Antibody replacements against a DUF4332 protein

The surface this antibody Fv covers on its target, a DUF4332 domain-containing protein from Cyanophyceae, takes in an acidic stretch of the last helix, the tail that follows it and patches on several other helices. All structures and binding effects here are computed, not measured, and may be mistaken.

Target: MYSKAKIPRNTTQPCNWSIDQLPGLSPQDRTKLKGVGIKTTGQLLQTASTPQLRQALANQLQIKTQYVNKWVALADLARLPGIGSQYCGLVLHAGVCSVNQLAQTPIHRLHQQILRLQVTMMQRKDLCPQVDQVASWIKQARDLAEKHEL

Starting binder: VH: EVQLVESGGGLVKPGGSLRLSCAASGFTIGSYSMHWVRQTPEKRLEWVATITRYLNRKYFPDSVKGRFTISRDNAKNSLYLQMNSLRAEDTAVYYCARNRYTNTWKKLYYDVVWGQGTTVTVSS VL: DIVMTQTPLSLSVTPGQPASISCKSSQRLQYGYYPDFLNWYLQKPGQSPQLLIYYASNRASGVPDRFSGSGSGTDFTLKISRVEAEDVGVYYCMQSVQFPPTFGGGTKVEIK

A model of the two together, with the target as the first chain:
Amino acid sequence: MYSKAKIPRNTTQPCNWSIDQLPGLSPQDRTKLKGVGIKTTGQLLQTASTPQLRQALANQLQIKTQYVNKWVALADLARLPGIGSQYCGLVLHAGVCSVNQLAQTPIHRLHQQILRLQVTMMQRKDLCPQVDQVASWIKQARDLAEKHEL
Amino acid sequence: EVQLVESGGGLVKPGGSLRLSCAASGFTIGSYSMHWVRQTPEKRLEWVATITRYLNRKYFPDSVKGRFTISRDNAKNSLYLQMNSLRAEDTAVYYCARNRYTNTWKKLYYDVVWGQGTTVTVSS
Amino acid sequence: DIVMTQTPLSLSVTPGQPASISCKSSQRLQYGYYPDFLNWYLQKPGQSPQLLIYYASNRASGVPDRFSGSGSGTDFTLKISRVEAEDVGVYYCMQSVQFPPTFGGGTKVEIK
Repeated sequence: MYSKAKIPRNTTQPCNWSIDQLPGLSPQDRTKLKGVGIKTTGQLLQTASTPQLRQALANQLQIKTQYVNKWVALADLARLPGIGSQYCGLVLHAGVCSVNQLAQTPIHRLHQQILRLQVTMMQRKDLCPQVDQVASWIKQARDLAEKHEL
Repeated sequence: EVQLVESGGGLVKPGGSLRLSCAASGFTIGSYSMHWVRQTPEKRLEWVATITRYLNRKYFPDSVKGRFTISRDNAKNSLYLQMNSLRAEDTAVYYCARNRYTNTWKKLYYDVVWGQGTTVTVSS
Repeated sequence: DIVMTQTPLSLSVTPGQPASISCKSSQRLQYGYYPDFLNWYLQKPGQSPQLLIYYASNRASGVPDRFSGSGSGTDFTLKISRVEAEDVGVYYCMQSVQFPPTFGGGTKVEIK
């Protein structure tokens, strides 16, 4: 089969979440975002898709740009179905702040970082994602990251 | 310094085959999506192949699908284009290319590195 | 496939004068949360193409600020505020919003 123009069977479809489902936003932060018309993670990503736009949003909301950067990182990671709103905070705290970075992260290194974080800070080792679950996250990240590259 | 150097072009009769090579230096070829783009004698640019950086998916336009294949050899840091069943309309300068995309919290960055090209002439 | 139409096919410009090149696509070049997937390339005589503009309006590294890109949707423009002798060559737009990536037919820029 010589089909190159067709979407591959393993194509990751990004998720879109209510802003209320992102971890790490205060009620006041959610109100500020909704006040400027940002109600979903997709709208946040579209509004703050570049560093300049992130700075502009931070200025509009009268907050430090680092908070907007964090929210964008969470929203970006949450696009992956296997991560979603449930795991985006964990992945960010493990030191990965984008789908593109996740795609470059070795599976076992990320799993070890998550395991260490769960034992040290959350004391919920029984809730730690398994290595095959982390591997599936990285595969989804790789699939999404390589689209539209030319 | 990042460089791409194509070779393997030449004169071939219709129905013939050629294999083009692209030697990469200054970066690891397996770490990036790699592409072949051709420029016809009329100076039109046409994308002809991609091999993706993470999953090694291979893509071709309908004009060359089934006749061209793309591969790379990470040990030799080289990209290849195997061209079979060549036609007169395949006559072009063939470039290999690497693109790079970076989106960090501070920076959106895109670049493309092109080789110098190798000429393929398909003529009776 | 997305058809990319450039106008004019050629320009003859007095040094120091502005130039403007139009690129129109048969479909919108926006997808998802990204800026428009529109690049501009310059191919100087005897050289490989070089990137000038990515995502419609971002100058590539080392590109002088006399080059600017604008537009959205299906209509895009490359402007050169003051053309210099080193700017001669063929300018191409390219879309990568969907497969296959496609190029415009080119615009040749010459000095009078």

HC and LC mark the binder's heavy and light chains, and numbering is sequential along each chain. At the start, CDR-H2 lies against target Asp143 and Glu146, while both chains surround the target's terminal Leu150. Each design is made from, and compared with, the parent sequence, meaning the best so far.

1. If HC Y54E, HC T104E and LC S96I were made, would binding suffer? Prediction: Yes, it would suffer. In the parent, HC Tyr54 rests against target Ala103, Gln104, Arg142 and Glu146, HC Thr104 makes a backbone hydrogen bond to target Arg54, and LC Ser96 grazes the target's C-terminal end. The variant cannot be placed reliably. A carboxylate near target Glu146 may be repelled, but the replacements cannot be judged separately.

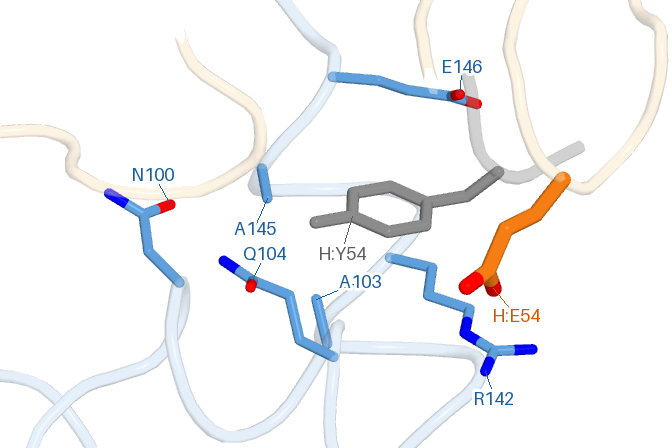
HC Y54E overlaid on the parent's pose, with the old side chain gray, the new one orange and target residues, including Arg142 and Glu146, blue. Here and below, any dashes link polar atoms that lie close in one sampled model; the text counts only contacts that most of the models share.

2. How does binding shift, if at all, with HC L55Y, HC Y59E and HC K106Y? Prediction: It shifts downward. HC Leu55 originally lies against target Asp143 and Glu146, HC Tyr59 has no lasting contact, and HC Lys106 only brushes target Pro51. No dependable arrangement emerges for the variant, so crowding at HC position 55 and an unwelcome negative charge are only possibilities.

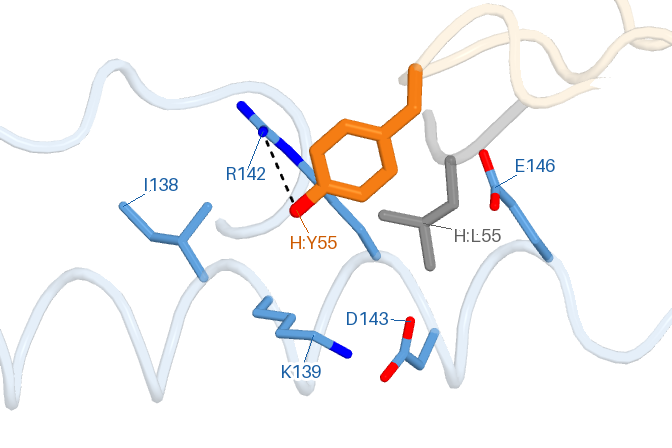
HC L55Y beside target Arg142, Asp143 and Glu146.

3. Does HC R53Y make the association less stable? Prediction: Yes, it becomes less stable. HC Arg53, in CDR-H2, sits against target Glu149. Tyrosine removes a positive charge beside that acid, a plausible cause, although the new complex is too uncertain to confirm it.

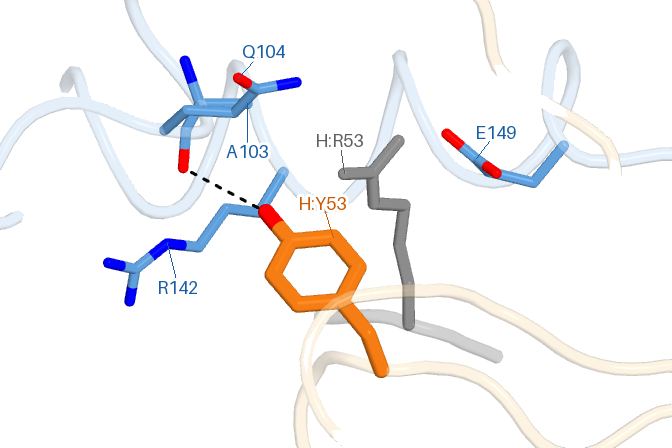
HC R53Y with target Gln104, Arg142 and Glu149.

4. Does the HC N99Y variant still hold onto the target as well as before? Prediction: Yes, and even better. In CDR-H3, asparagine touches target Leu150, whereas tyrosine reaches Glu149 too. Elsewhere, HC His35 and LC Tyr31 gain hydrogen bonds to the target backbone at Glu149 and Thr12 respectively, while LC Tyr33 leaves target Leu45 and Arg79. The gain may come from the ring or from removing a polar amide beside a leucine. HC N99Y is carried forward.

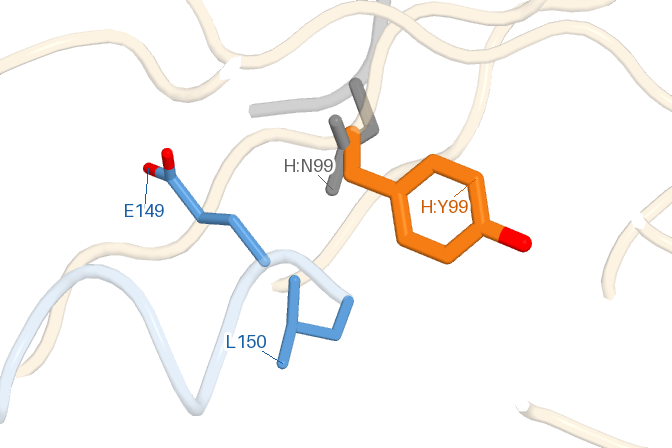
HC N99Y beside target Glu149 and Leu150.

5. Does HC Y99G help or hurt? Prediction: Neither. Glycine gives up the ring's contact with target Leu150 and scarcely reaches Glu149. New contacts may compensate, including a hydrogen bond from LC Tyr34 to target Arg79. Since glycine does about as well as tyrosine, losing asparagine may matter more than adding bulk. The parent sequence keeps tyrosine.

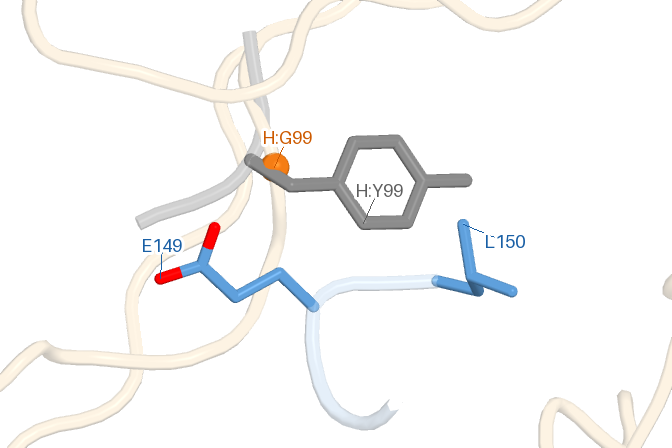
HC Y99G beside target Glu149 and Leu150.

6. Could HC Y54R, HC Y110R and LC Y55F weaken the interaction? Prediction: Yes, they likely weaken it greatly. Beforehand, HC Tyr54 lies against target Ala103, Gln104, Arg142 and Glu146, HC Tyr110 skims target His148 and Leu150, and LC Tyr55 hydrogen-bonds to target His148. Arginine at HC position 54 might repel target Arg142, and phenylalanine lacks a hydroxyl for hydrogen bonding. Without a trustworthy structure, the cause stays unresolved.

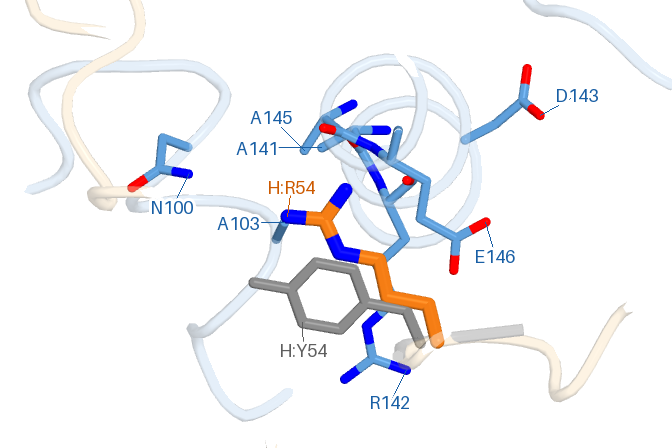
HC Y54R overlaid on the parent's pose near target Ala103, Arg142 and Glu146.

7. If HC N103D were made, would binding suffer? Prediction: No, it would hold steady. This CDR-H3 residue keeps its backbone hydrogen bond to target Ser98, and aspartate adds a salt bridge with target Arg54. The cost of stripping water from the charges may cancel their attraction. The parent sequence is unchanged.

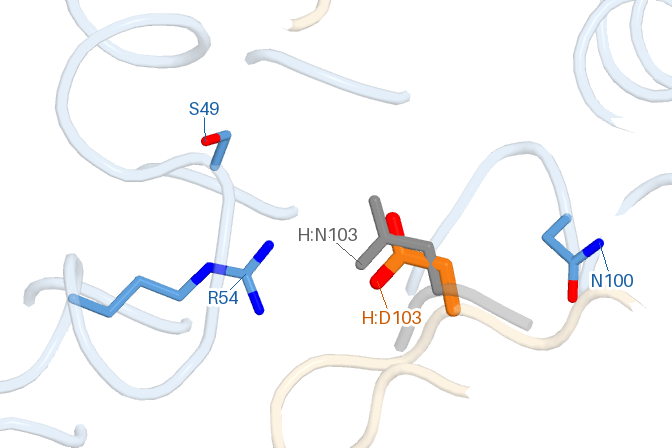
HC N103D with target Ser49, Arg54 and Asn100.

8. Which way does binding shift, if at all, with LC Y33F? Prediction: It shifts upward. In CDR-L1, tyrosine touches target Cys15, Asn16 and Gly42. Phenylalanine keeps these and adds target Pro14, Leu45 and Arg79, suggesting that the ring settles more fully into this partly nonpolar patch without its hydroxyl. The gain comes despite HC Trp105 losing a backbone hydrogen bond to target Arg54. LC Y33F is carried forward.

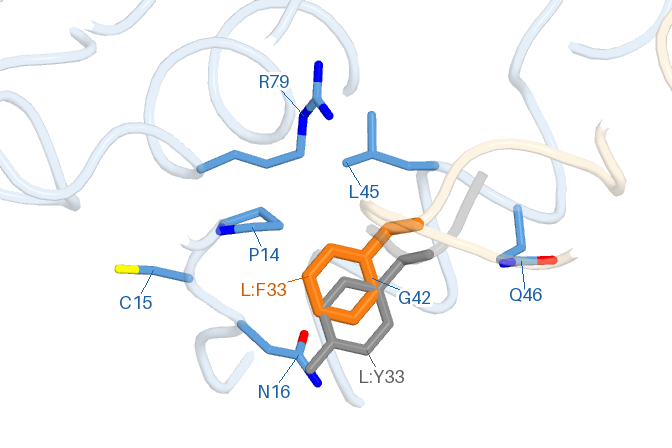
LC Y33F among target Pro14, Cys15, Asn16, Gly42, Leu45 and Arg79.

9. Do HC N56G, HC L108F and LC G32I make the association less stable? Prediction: No, it becomes far more stable. HC position 56 has no persistent target contact before or after, and HC Phe108 lies on target Thr50 and Pro51 as leucine does. LC Ile32 meets target Asn16, giving up glycine's backbone hydrogen bond to target Arg79. The binder also shifts, bringing HC Asn103 against target Ser98 and Asn100, and HC Thr104 against target Gln101, while HC Tyr54 leaves target Gln104. Larger nonpolar side chains and a more flexible CDR-H2 may improve the fit, but no replacement can be credited alone. All three enter the parent sequence.

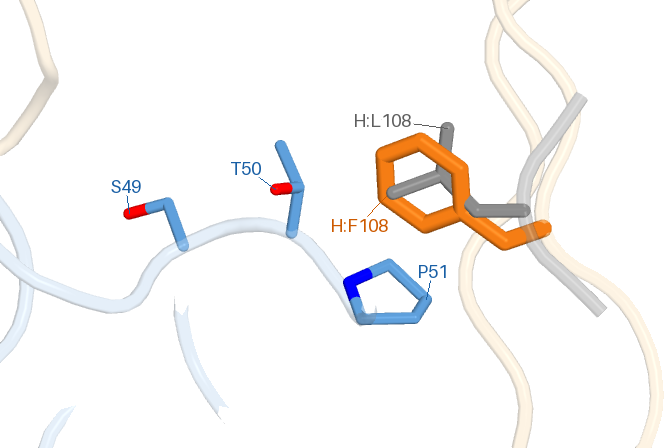
HC L108F beside target Ser49, Thr50 and Pro51.

10. Does the LC N39W variant hold on as well as its parent? Prediction: No, it holds on less well. Neither side chain makes sustained target contact from this CDR-L1 position, so the effect seems indirect. The bulky indole may displace CDR-H3: HC Tyr101 loses its backbone hydrogen bond to target Asn100, and HC Asn103 no longer nestles against target Ser98 and Asn100. Renewed contact between HC Tyr54 and target Gln104 apparently cannot compensate.

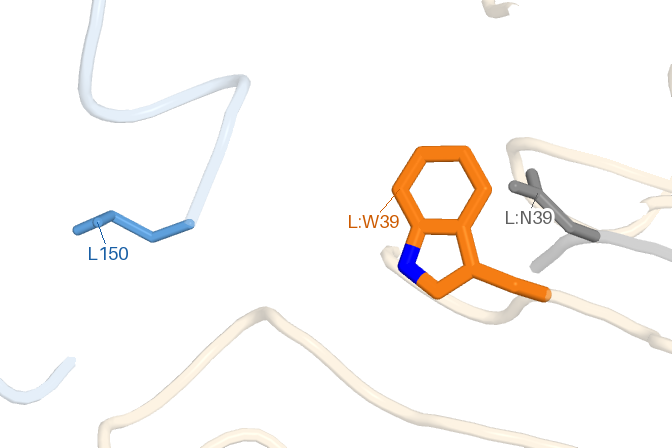
LC N39W with target Leu150.

11. Does HC N103L help or hurt? Prediction: Neither. Leucine preserves the backbone hydrogen bonds to target Ser98 and Asn100, though it no longer presses against the latter. With asparagine, aspartate and leucine each faring about the same where compared, this position probably works through its main chain. Asparagine stays.

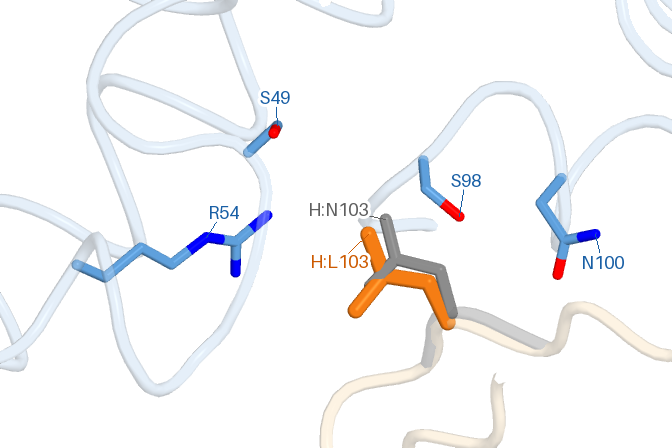
HC N103L with target Arg54, Ser98 and Asn100.

12. Could HC Y54E alone weaken the interaction? Prediction: Yes, it likely weakens it severely. Tyrosine spans target Ala103, Arg142 and Glu146, while the glutamate variant has no reliable placement. This design isolates the replacement, and the probable explanation is loss of the broad ring, perhaps compounded by repulsion from target Glu146.

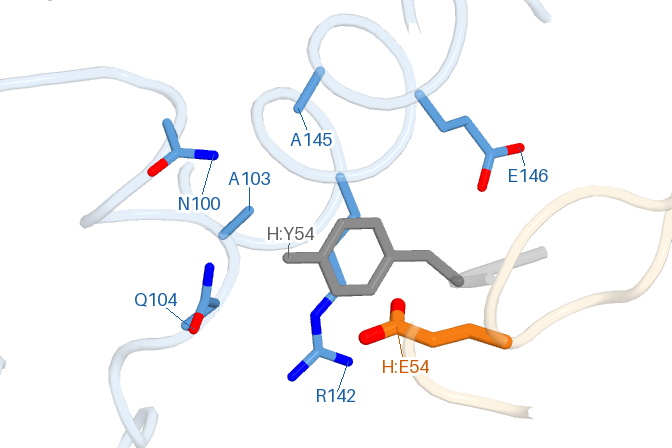
HC Y54E overlaid on the parent's pose near target Ala103, Arg142 and Glu146.

13. If HC R53A, HC Y99G and HC F108Y were made, would binding suffer? Prediction: Yes, it would suffer badly. In the parent, HC Arg53 forms a salt bridge with target Glu149, HC Tyr99 covers target Glu149 and Leu150, and HC Phe108 meets target Thr50 and Pro51. The variant's contacts are uncertain. Removing both the charge and the ring beside target Glu149 may release the tail, though the added hydroxyl could also contribute.

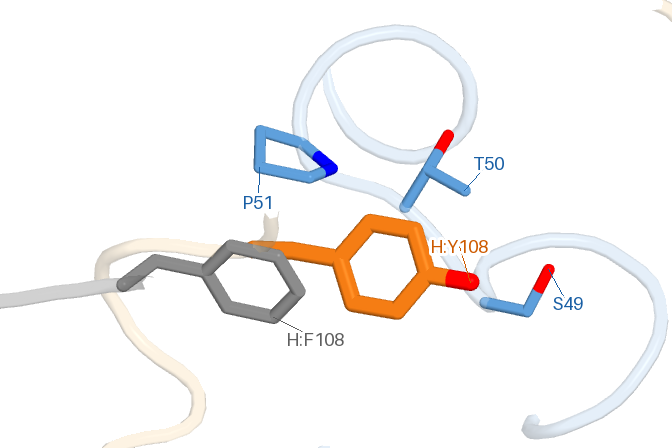
HC F108Y beside target Ser49, Thr50 and Pro51.

14. How does binding shift, if at all, with HC Y54L? Prediction: It shifts sharply downward. Leucine retains contact with target Arg142 and Glu146, including the backbone hydrogen bond, but misses target Ala103. HC Tyr101 and HC Asn103 also lose backbone hydrogen bonds to target Asn100 and Ser98 respectively. Because a neutral replacement is also costly, the ring's shape and reach appear to matter beyond any effect of charge.

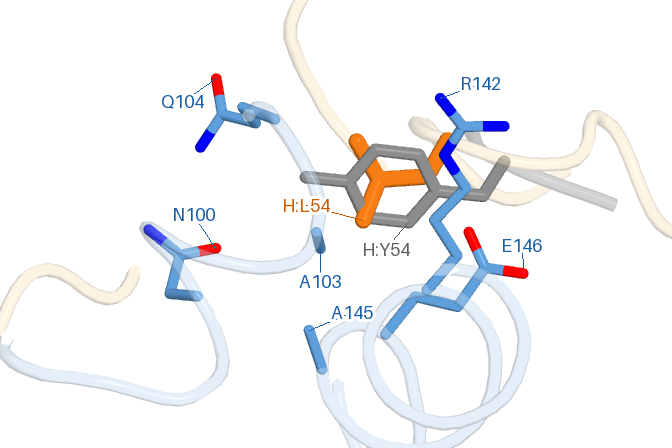
HC Y54L with target Ala103, Arg142 and Glu146.

The best overall is design 9, which is predicted to bind far better than the start. It carries HC N56G, HC N99Y, HC L108F, LC G32I and LC Y33F.

Final binder: VH: EVQLVESGGGLVKPGGSLRLSCAASGFTIGSYSMHWVRQTPEKRLEWVATITRYLGRKYFPDSVKGRFTISRDNAKNSLYLQMNSLRAEDTAVYYCARYRYTNTWKKFYYDVVWGQGTTVTVSS VL: DIVMTQTPLSLSVTPGQPASISCKSSQRLQYIFYPDFLNWYLQKPGQSPQLLIYYASNRASGVPDRFSGSGSGTDFTLKISRVEAEDVGVYYCMQSVQFPPTFGGGTKVEIK

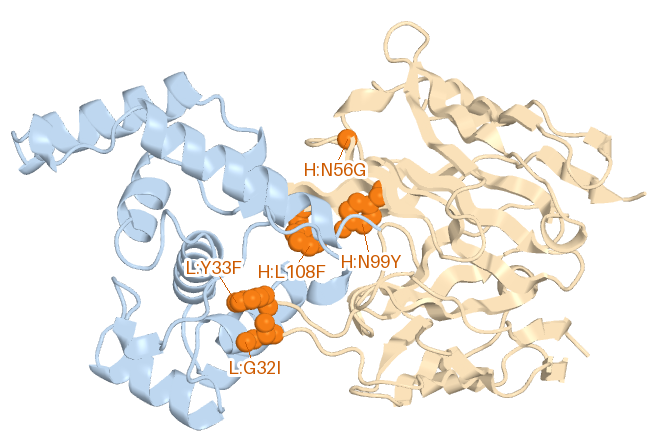
The final complex, with the target pale blue, the binder pale orange and side chains that differ from the start as orange spheres.

Against this target, the predictions favor tyrosine at HC position 54, bridging target Ala103 and the last helix, with positive charges nearby: HC Arg53 for target Glu149, and HC Arg57, never varied here, for target Asp143 and Glu146. They favor phenylalanine over tyrosine at LC position 33, facing target Pro14 and Leu45. Beside target Leu150, tyrosine at HC position 99 is preferred to asparagine, although glycine as a lone replacement does about as well. HC Gly56, HC Phe108 and LC Ile32 are favored as a group, while HC position 103 seems to need mainly its backbone hydrogen bonding around target Ser98 and Asn100.

The predictions discourage trading the HC Tyr54 ring for a charged or aliphatic side chain, removing the charge of HC Arg53, and placing a bulky residue at LC position 39.